# Shaping a minibinder against a Chloroflexota transcriptional repressor

The target is a transcriptional repressor from Chloroflexota, or possibly one domain of it: MTKADILERVKRRGERVTLPRLAVIEALCALNSHQTAQSIQQHLAGQQIDLEESTVYRVLQWLKDLGIVAQTDLGQSGITYEVVSTPPHHHLVCLVCGQIQDVDDSVLEPLRRHLRADYAFEPRIDHMAFFGICCRCRSAGSVDREDAESLPPR

The starting design is a 67-residue minibinder: NKMRIAALMREMRRLLRKLGNPYIRRHAYEYIDPEKDPDALLIRSLRDIIGFVRRQIRAKEAREGNQ

Structure prediction before any mutation:
Amino acid sequence: MTKADILERVKRRGERVTLPRLAVIEALCALNSHQTAQSIQQHLAGQQIDLEESTVYRVLQWLKDLGIVAQTDLGQSGITYEVVSTPPHHHLVCLVCGQIQDVDDSVLEPLRRHLRADYAFEPRIDHMAFFGICCRCRSAGSVDREDAESLPPR
Amino acid sequence: NKMRIAALMREMRRLLRKLGNPYIRRHAYEYIDPEKDPDALLIRSLRDIIGFVRRQIRAKEAREGNQ
Repeated sequence: MTKADILERVKRRGERVTLPRLAVIEALCALNSHQTAQSIQQHLAGQQIDLEESTVYRVLQWLKDLGIVAQTDLGQSGITYEVVSTPPHHHLVCLVCGQIQDVDDSVLEPLRRHLRADYAFEPRIDHMAFFGICCRCRSAGSVDREDAESLPPR
Repeated sequence: NKMRIAALMREMRRLLRKLGNPYIRRHAYEYIDPEKDPDALLIRSLRDIIGFVRRQIRAKEAREGNQ
């Protein structure tokens, strides 16, 4: 989604594009996906545009509320933001190495069919993170189940 | 209030020249339409721009003072 597309959506919602809002929008378009509020702030500071991190965060929340930006909580890697793509895509996040793999929205169609058929529920799945263990970490993962069972009880 | 708008426009122009950031200058002028914006909206927009530019000037001066 381009800057012009974003500005048009903002205007259709009757929202004003203030100077801090414009700066954050342009930073999101110039940077690739998975940006933190801090990385956006640092990008803008390099352009001699000084925004407090709280201001950047408030603009990002405003864009999220408008459906322009998706927020992903990556646990210890922090909260990241990206411009919503069409069609949507989703993330596989490795809990061991932190690697992020993008997957196409079509992988969720069997789940959508199941929810419709068995629960009479129309799901709205726009952007998801799935946490697990990637193939590389599973192959290198020699943690024996026997070793795990010998650990103190929780 | 035409006098208030004229004063705010002068102050905005002065601050933009002091700041010297061409990105901010370009978008400040795109943000307002003095010919079409109602007076209340124009005054609010001009005050928003002035406040933002003042903060940028203070931040620039703090960076230069720390060097």

The target site centers on a hydrophobic patch formed by Leu19, Pro20, Leu22 and Ala23. Nearby lie the charged Lys3, Lys11 and Glu26, a loop carrying Arg16 and Val17, and another carrying Ile49, Asp50 and Leu51. The binder meets this surface with its second and third helices.

All structures and changes in binding described here are computed, not measured. Each step is compared with the parent, the best design up to that point.

## The central patch and its rim

Binder Tyr23, in helix 2, only grazes target Ile49. Does Tyr23Asp weaken or strengthen the predicted grip? It strengthens it, and Asp23 is carried forward. The aspartate rests against target Gln47, while binder His27 gains contact with target Ala23 and binder Arg63 loses its salt bridge to target Asp50. A smaller polar side chain may suit this rim better than a bulky ring.

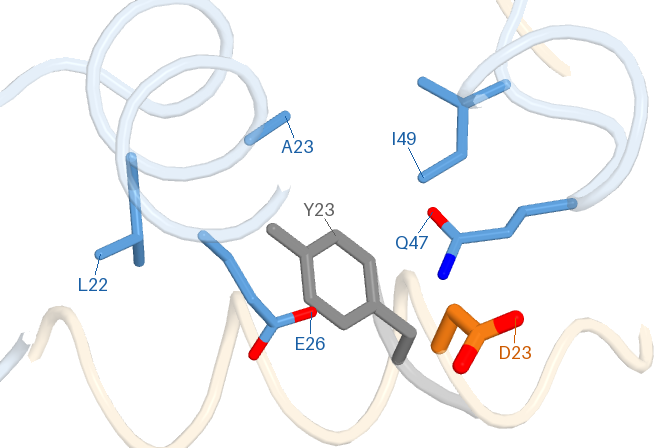
Tyr23Asp, with the old side chain in gray, the new one in orange, and target residues including Gln47 and Ile49 in blue. In every panel, a dashed line is a polar contact in that particular model; the description keeps to bonds found in a majority of the models.

Binder Phe52, in helix 3, lies against target Leu19, Pro20 and Leu51. With Phe52Pro, is modelled binding tightened or loosened? It is greatly loosened, so Phe52 stays. No reliable pose emerges. Proline probably both sacrifices the ring's hydrophobic packing and disrupts the helix.

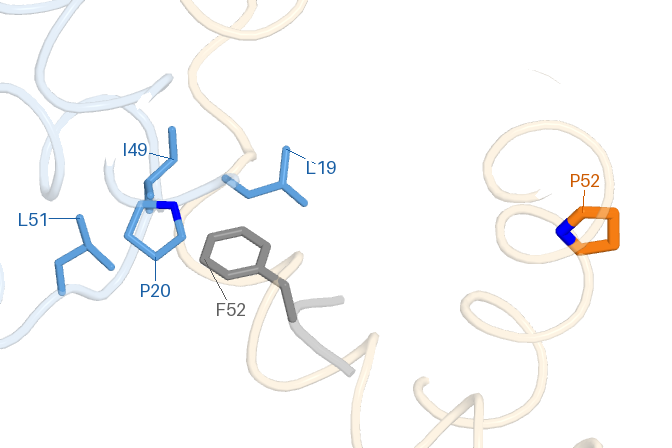
Phe52Pro, laid onto the parent's pose beside target Leu19, Pro20 and Leu51.

Binder His27, in helix 2, touches target Leu22 and Ala23 and hydrogen-bonds to Glu26. Following His27Leu, how does the binder compare with the parent? It is predicted to bind better, and Leu27 is kept. Leucine retains the Leu22 and Ala23 contacts and gives up Glu26, suggesting that a nonpolar fit is worth more here than the hydrogen bond.

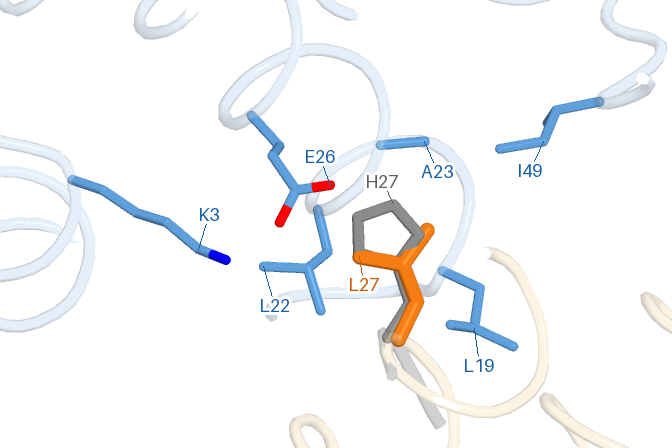
His27Leu near target Leu22, Ala23 and Glu26.

In helix 2, binder Ile24 meets target Ile49, while binder Leu27 covers target Leu22 and Ala23. Does Ile24Tyr+Leu27Ala weaken or strengthen the computed grip? It weakens it sharply, and neither substitution is kept. The variant cannot be placed with confidence. Tyrosine may crowd the interface and alanine may leave a gap, but their effects cannot be separated.

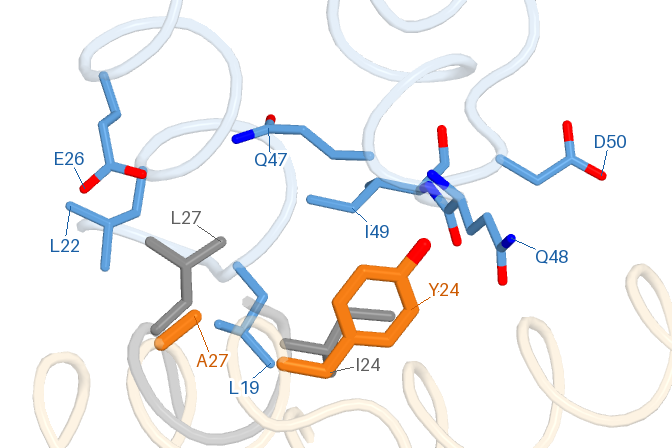
Ile24Tyr+Leu27Ala, overlaid on the parent's pose near target Leu19, Leu22 and Ile49.

Binder Asp23 sits against target Gln47. With Asp23Thr, is predicted binding tightened or loosened? Seemingly neither, so the parent keeps Asp23. Threonine only brushes target Gln47 and Ile49. The earlier gain at this position therefore seems to owe more to replacing tyrosine than to adding a negative charge.

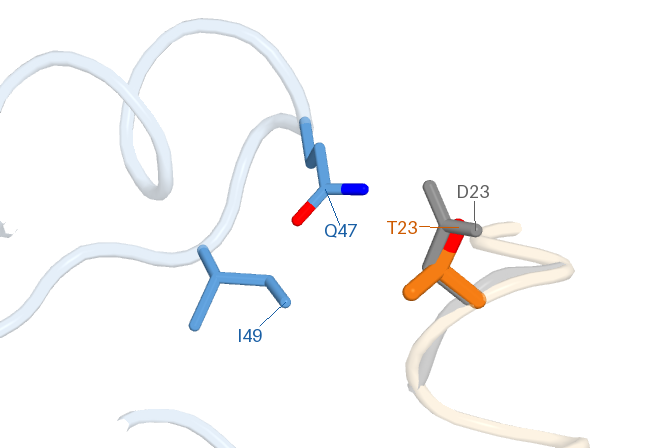
Asp23Thr beside target Gln47 and Ile49.

## Helix 2 and the target's charged flank

Binder Pro34 has no lasting contact with the target. Following Pro34Leu, how does the binder compare with the parent? It is expected to bind better, and Leu34 is adopted. Leucine reaches target Leu7 and Val17, and its backbone hydrogen-bonds to Lys11. Binder Glu35 also gains a salt bridge to target Lys11 and a hydrogen bond to the Val17 backbone. Replacing proline may relax the helix as well as add hydrophobic surface.

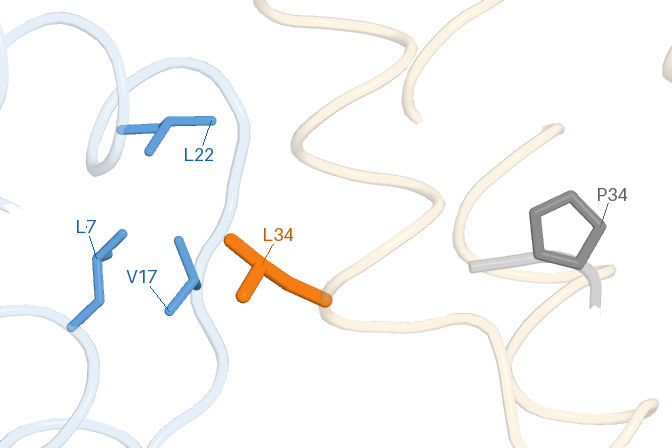
Pro34Leu near target Leu7, Val17 and Leu22, with the old binder laid onto the new pose.

Binder Tyr31 hydrogen-bonds to target Arg16 and lies along Val17, Thr18 and Leu19, whereas binder Ile32 makes no consistent contact. Does Tyr31Glu+Ile32Gln weaken or strengthen the modelled grip? It strengthens it, and both substitutions are carried forward.

Glu31 forms a salt bridge with target Arg16, still touches Val17 and Thr18, and hydrogen-bonds to the Leu19 backbone. Binder Gln32 stays out of steady contact. Binder Leu27 now reaches target Leu19, while binder Asp23, Leu34 and Ile49 lose their contacts with target Gln47, Leu7 and Leu19, respectively. Glutamate's polar bonds may help, but neither substitution can be credited alone.

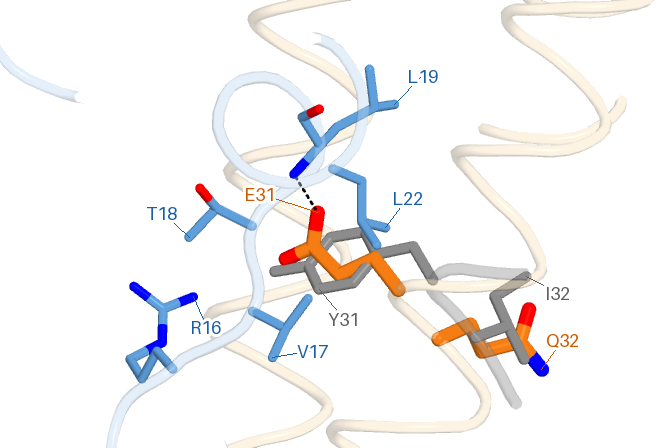
Tyr31Glu+Ile32Gln with target Arg16, Val17, Thr18 and Leu19.

Binder Arg26 forms a salt bridge with target Glu26 but sits near the similarly charged Lys3. With Arg26Thr, is computed binding tightened or loosened? It is loosened severely, and Arg26 remains. The prediction settles on no dependable pose. Losing the salt bridge probably costs more than easing the repulsion saves, and threonine is also less favorable in helices.

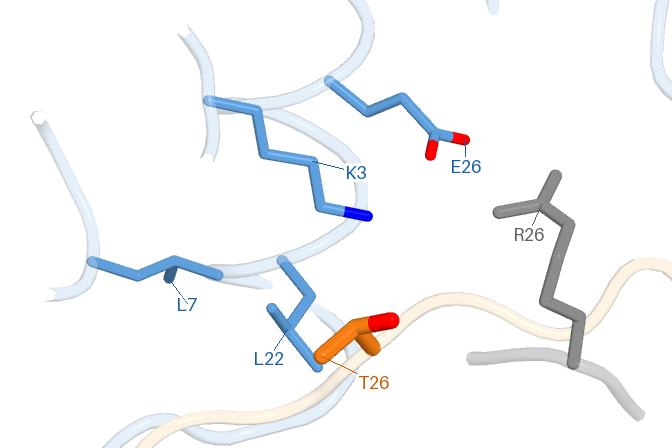
Arg26Thr, superimposed on the parent's pose near target Lys3 and Glu26.

## Helix 3 and the target's Asp50 loop

Binder Gln56 leans on target Asp50 and hydrogen-bonds to its backbone. Does Gln56Met weaken or strengthen the predicted grip? It weakens it greatly, so Gln56 stays. The variant's placement is uncertain. Methionine has a similar length but lacks the amide, which points to the hydrogen bond as the likely loss.

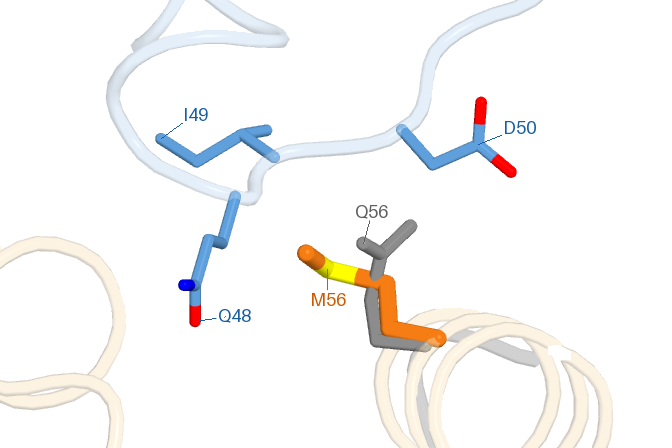
Gln56Met, laid onto the parent's pose beside target Gln48, Ile49 and Asp50.

Binder Phe52 still covers target Leu19, Pro20 and Leu51. Following Phe52Lys, how does the binder compare with the parent? It is predicted to bind far worse, and the substitution is dropped. No trustworthy complex is found. Lysine, unlike proline, suits a helix, so the two results together suggest that the hydrophobic ring itself matters.

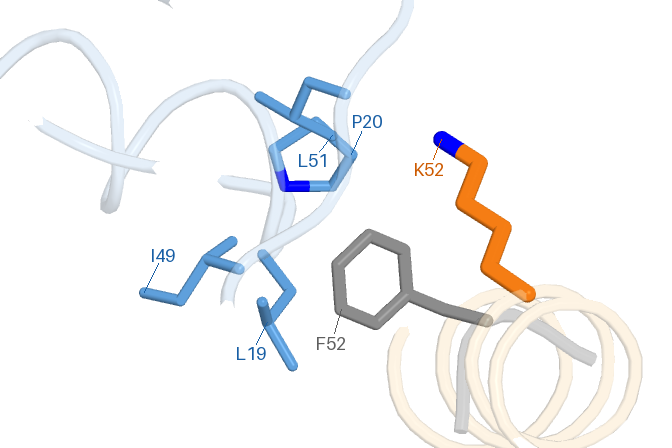
Phe52Lys, overlaid on the parent's pose near target Leu19, Pro20 and Leu51.

Binder Gln56 holds the backbone of target Asp50 through its amide. With Gln56Tyr, is modelled binding tightened or loosened? It is much loosened, and the parent stands. The pose is unresolved. Tyrosine can form hydrogen bonds, but its rigid ring probably cannot put the hydroxyl where the amide sits.

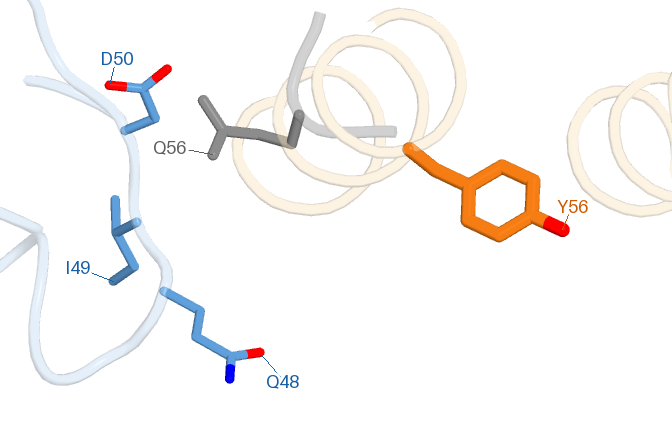
Gln56Tyr, superimposed on the parent's pose beside target Gln48, Ile49 and Asp50.

## Charged side chains around the patch

Binder Glu30, in helix 2, forms a salt bridge with target Lys3 and touches Leu22, though it lies near the negative Glu26. Does Glu30Ile weaken or strengthen the expected grip? It weakens it drastically, so Glu30 is retained. No clear binding mode appears. Isoleucine offers nonpolar surface, but that apparently cannot replace the pairing with Lys3.

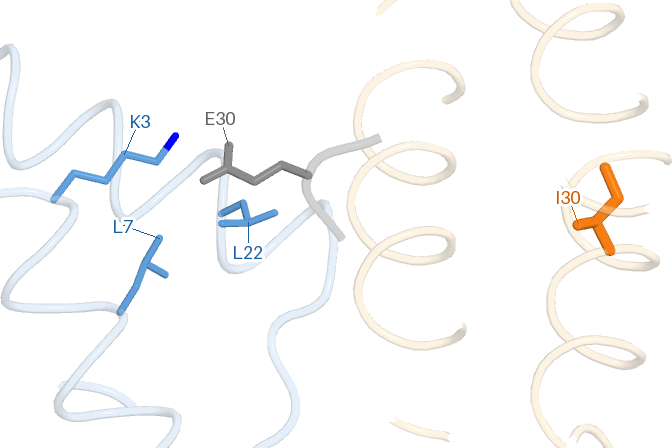
Glu30Ile, laid onto the parent's pose near target Lys3, Leu7 and Leu22.

Binder Glu31 pairs with target Arg16, touches Val17 and Thr18, and hydrogen-bonds to the Leu19 backbone. With Glu31Asp, is predicted binding tightened or loosened? It is loosened, and Glu31 stays. Aspartate instead pairs with target Lys3 and meets Leu7 and Leu22. Binder Ile49 regains target Leu19, but binder Leu27 loses it, binder Leu34 leaves target Val17, and binder Glu35 loses its salt bridge to target Lys11. The shorter acid seems to favor a different partner, shifting the interface.

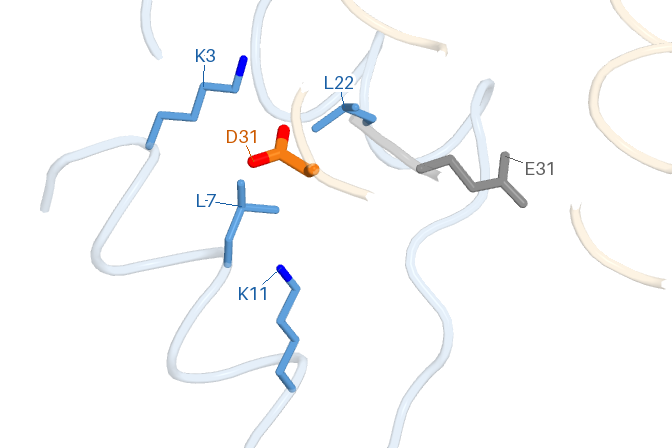
Glu31Asp near target Lys3, Leu7, Lys11 and Leu22, with the old binder laid onto the new pose.

Binder Arg63, in helix 3, now only skims target Gln48 and Asp50. Following Arg63Ser, how does the binder compare with the parent? Its computed binding is far worse, so Arg63 is kept. The variant has no well-defined pose. Such faint contacts do not explain the loss, though helix stability or longer-range attraction might contribute.

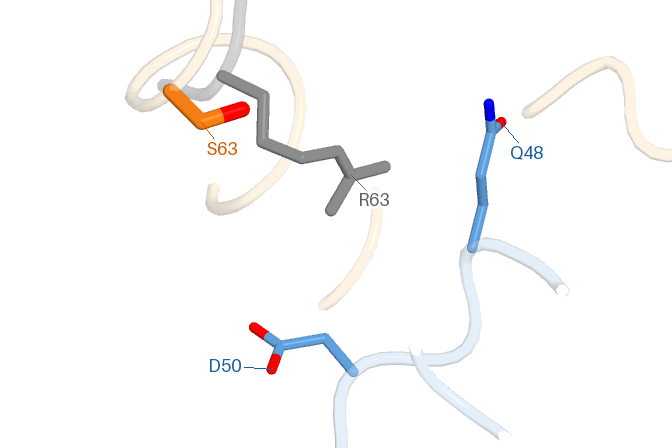
Arg63Ser, overlaid on the parent's pose beside target Gln48 and Asp50.

Binder Glu31 still spans target Arg16 to Leu19, with its salt bridge and hydrogen bond. Does Glu31Ile weaken or strengthen the modelled grip? Neither: it is essentially unchanged, and the parent keeps Glu31. Isoleucine nestles against target Thr18, Leu19 and Leu22, and binder Ile49 regains target Leu19. Hydrophobic packing apparently compensates for the polar bonds, so fit may matter more here than charge.

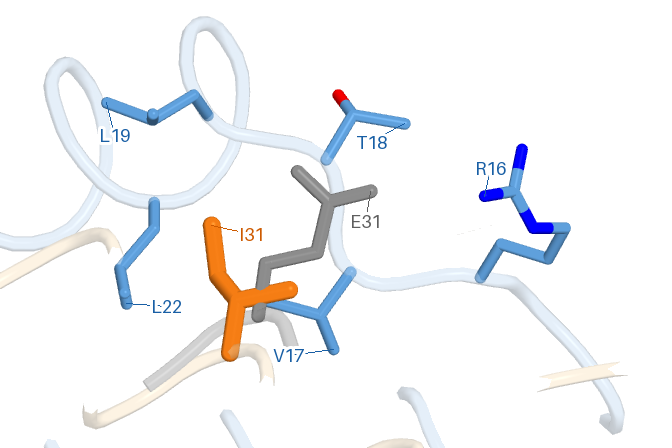
Glu31Ile with target Arg16, Thr18, Leu19 and Leu22.

## Neutral side chains facing target Asp50 and Leu19

Binder Gln56 both touches target Asp50 and bonds to its backbone. With Gln56Leu, is computed binding tightened or loosened? It is loosened by a wide margin, and Gln56 remains. No convincing pose results. Like methionine and tyrosine, leucine lacks the amide, adding to the case for a precisely placed hydrogen bond.

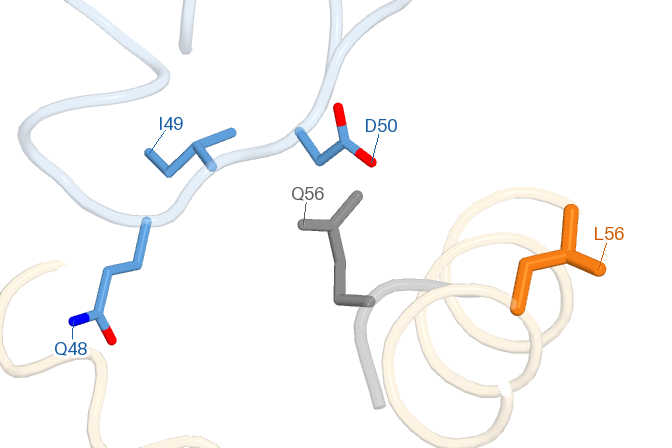
Gln56Leu, laid onto the parent's pose beside target Gln48, Ile49 and Asp50.

Binder Ala28, in helix 2, makes only glancing contact with target Leu19. Following Ala28Gly, how does the binder compare with the parent? It is predicted to bind far worse, so Ala28 stays. The variant cannot be reliably positioned. The contact seems too slight to account for this, but glycine's flexibility may destabilize a helix that carries much of the interface.

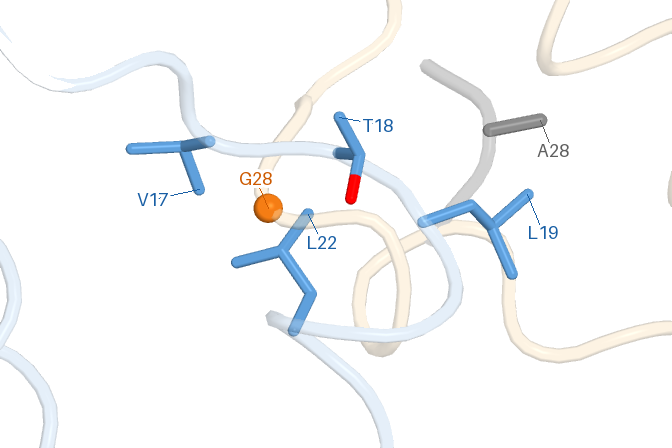
Ala28Gly, superimposed on the parent's pose near target Val17, Thr18, Leu19 and Leu22.

## The whole interface

The best design carries Tyr23Asp+His27Leu+Tyr31Glu+Ile32Gln+Pro34Leu. It is predicted to bind far better than the starting design, and its interface is modelled with confidence.

Its sequence is: NKMRIAALMREMRRLLRKLGNPDIRRLAYEEQDLEKDPDALLIRSLRDIIGFVRRQIRAKEAREGNQ

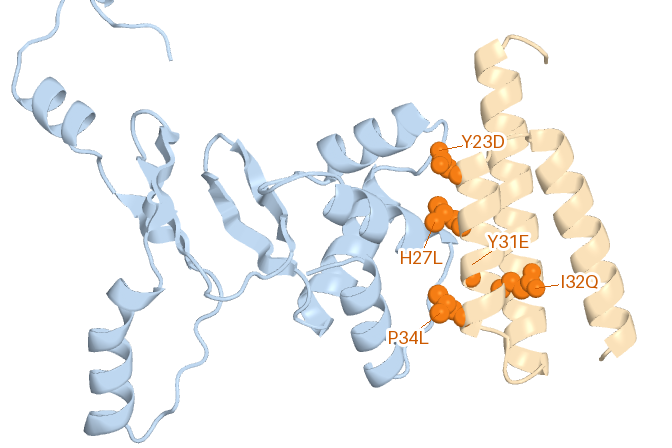
The final complex, with the target in pale blue, the binder in pale orange, and side chains that differ from the start as orange spheres.

At the center, the predictions favor substantial hydrophobic side chains: binder Leu27 over target Leu19, Leu22 and Ala23, and binder Phe52 over target Leu19, Pro20 and Leu51. Binder Leu34 extends this cover to target Val17. Binder Ile24 meets target Ile49, though its contribution is not tested alone.

Around that core, they favor specific polar partners: binder Gln56 for the backbone of target Asp50, binder Arg26 for target Glu26, and binder Glu30 for target Lys3. Binder position 31 accepts either glutamate or isoleucine, and position 23 does well with a small polar residue.

On the binder, the predictions argue against proline or lysine at 52, losing the amide at 56, removing the charges at 26 or 30, and shortening the acid at 31. They also disfavor glycine at 28 and serine at 63, so a residue with little target contact is not necessarily free to change.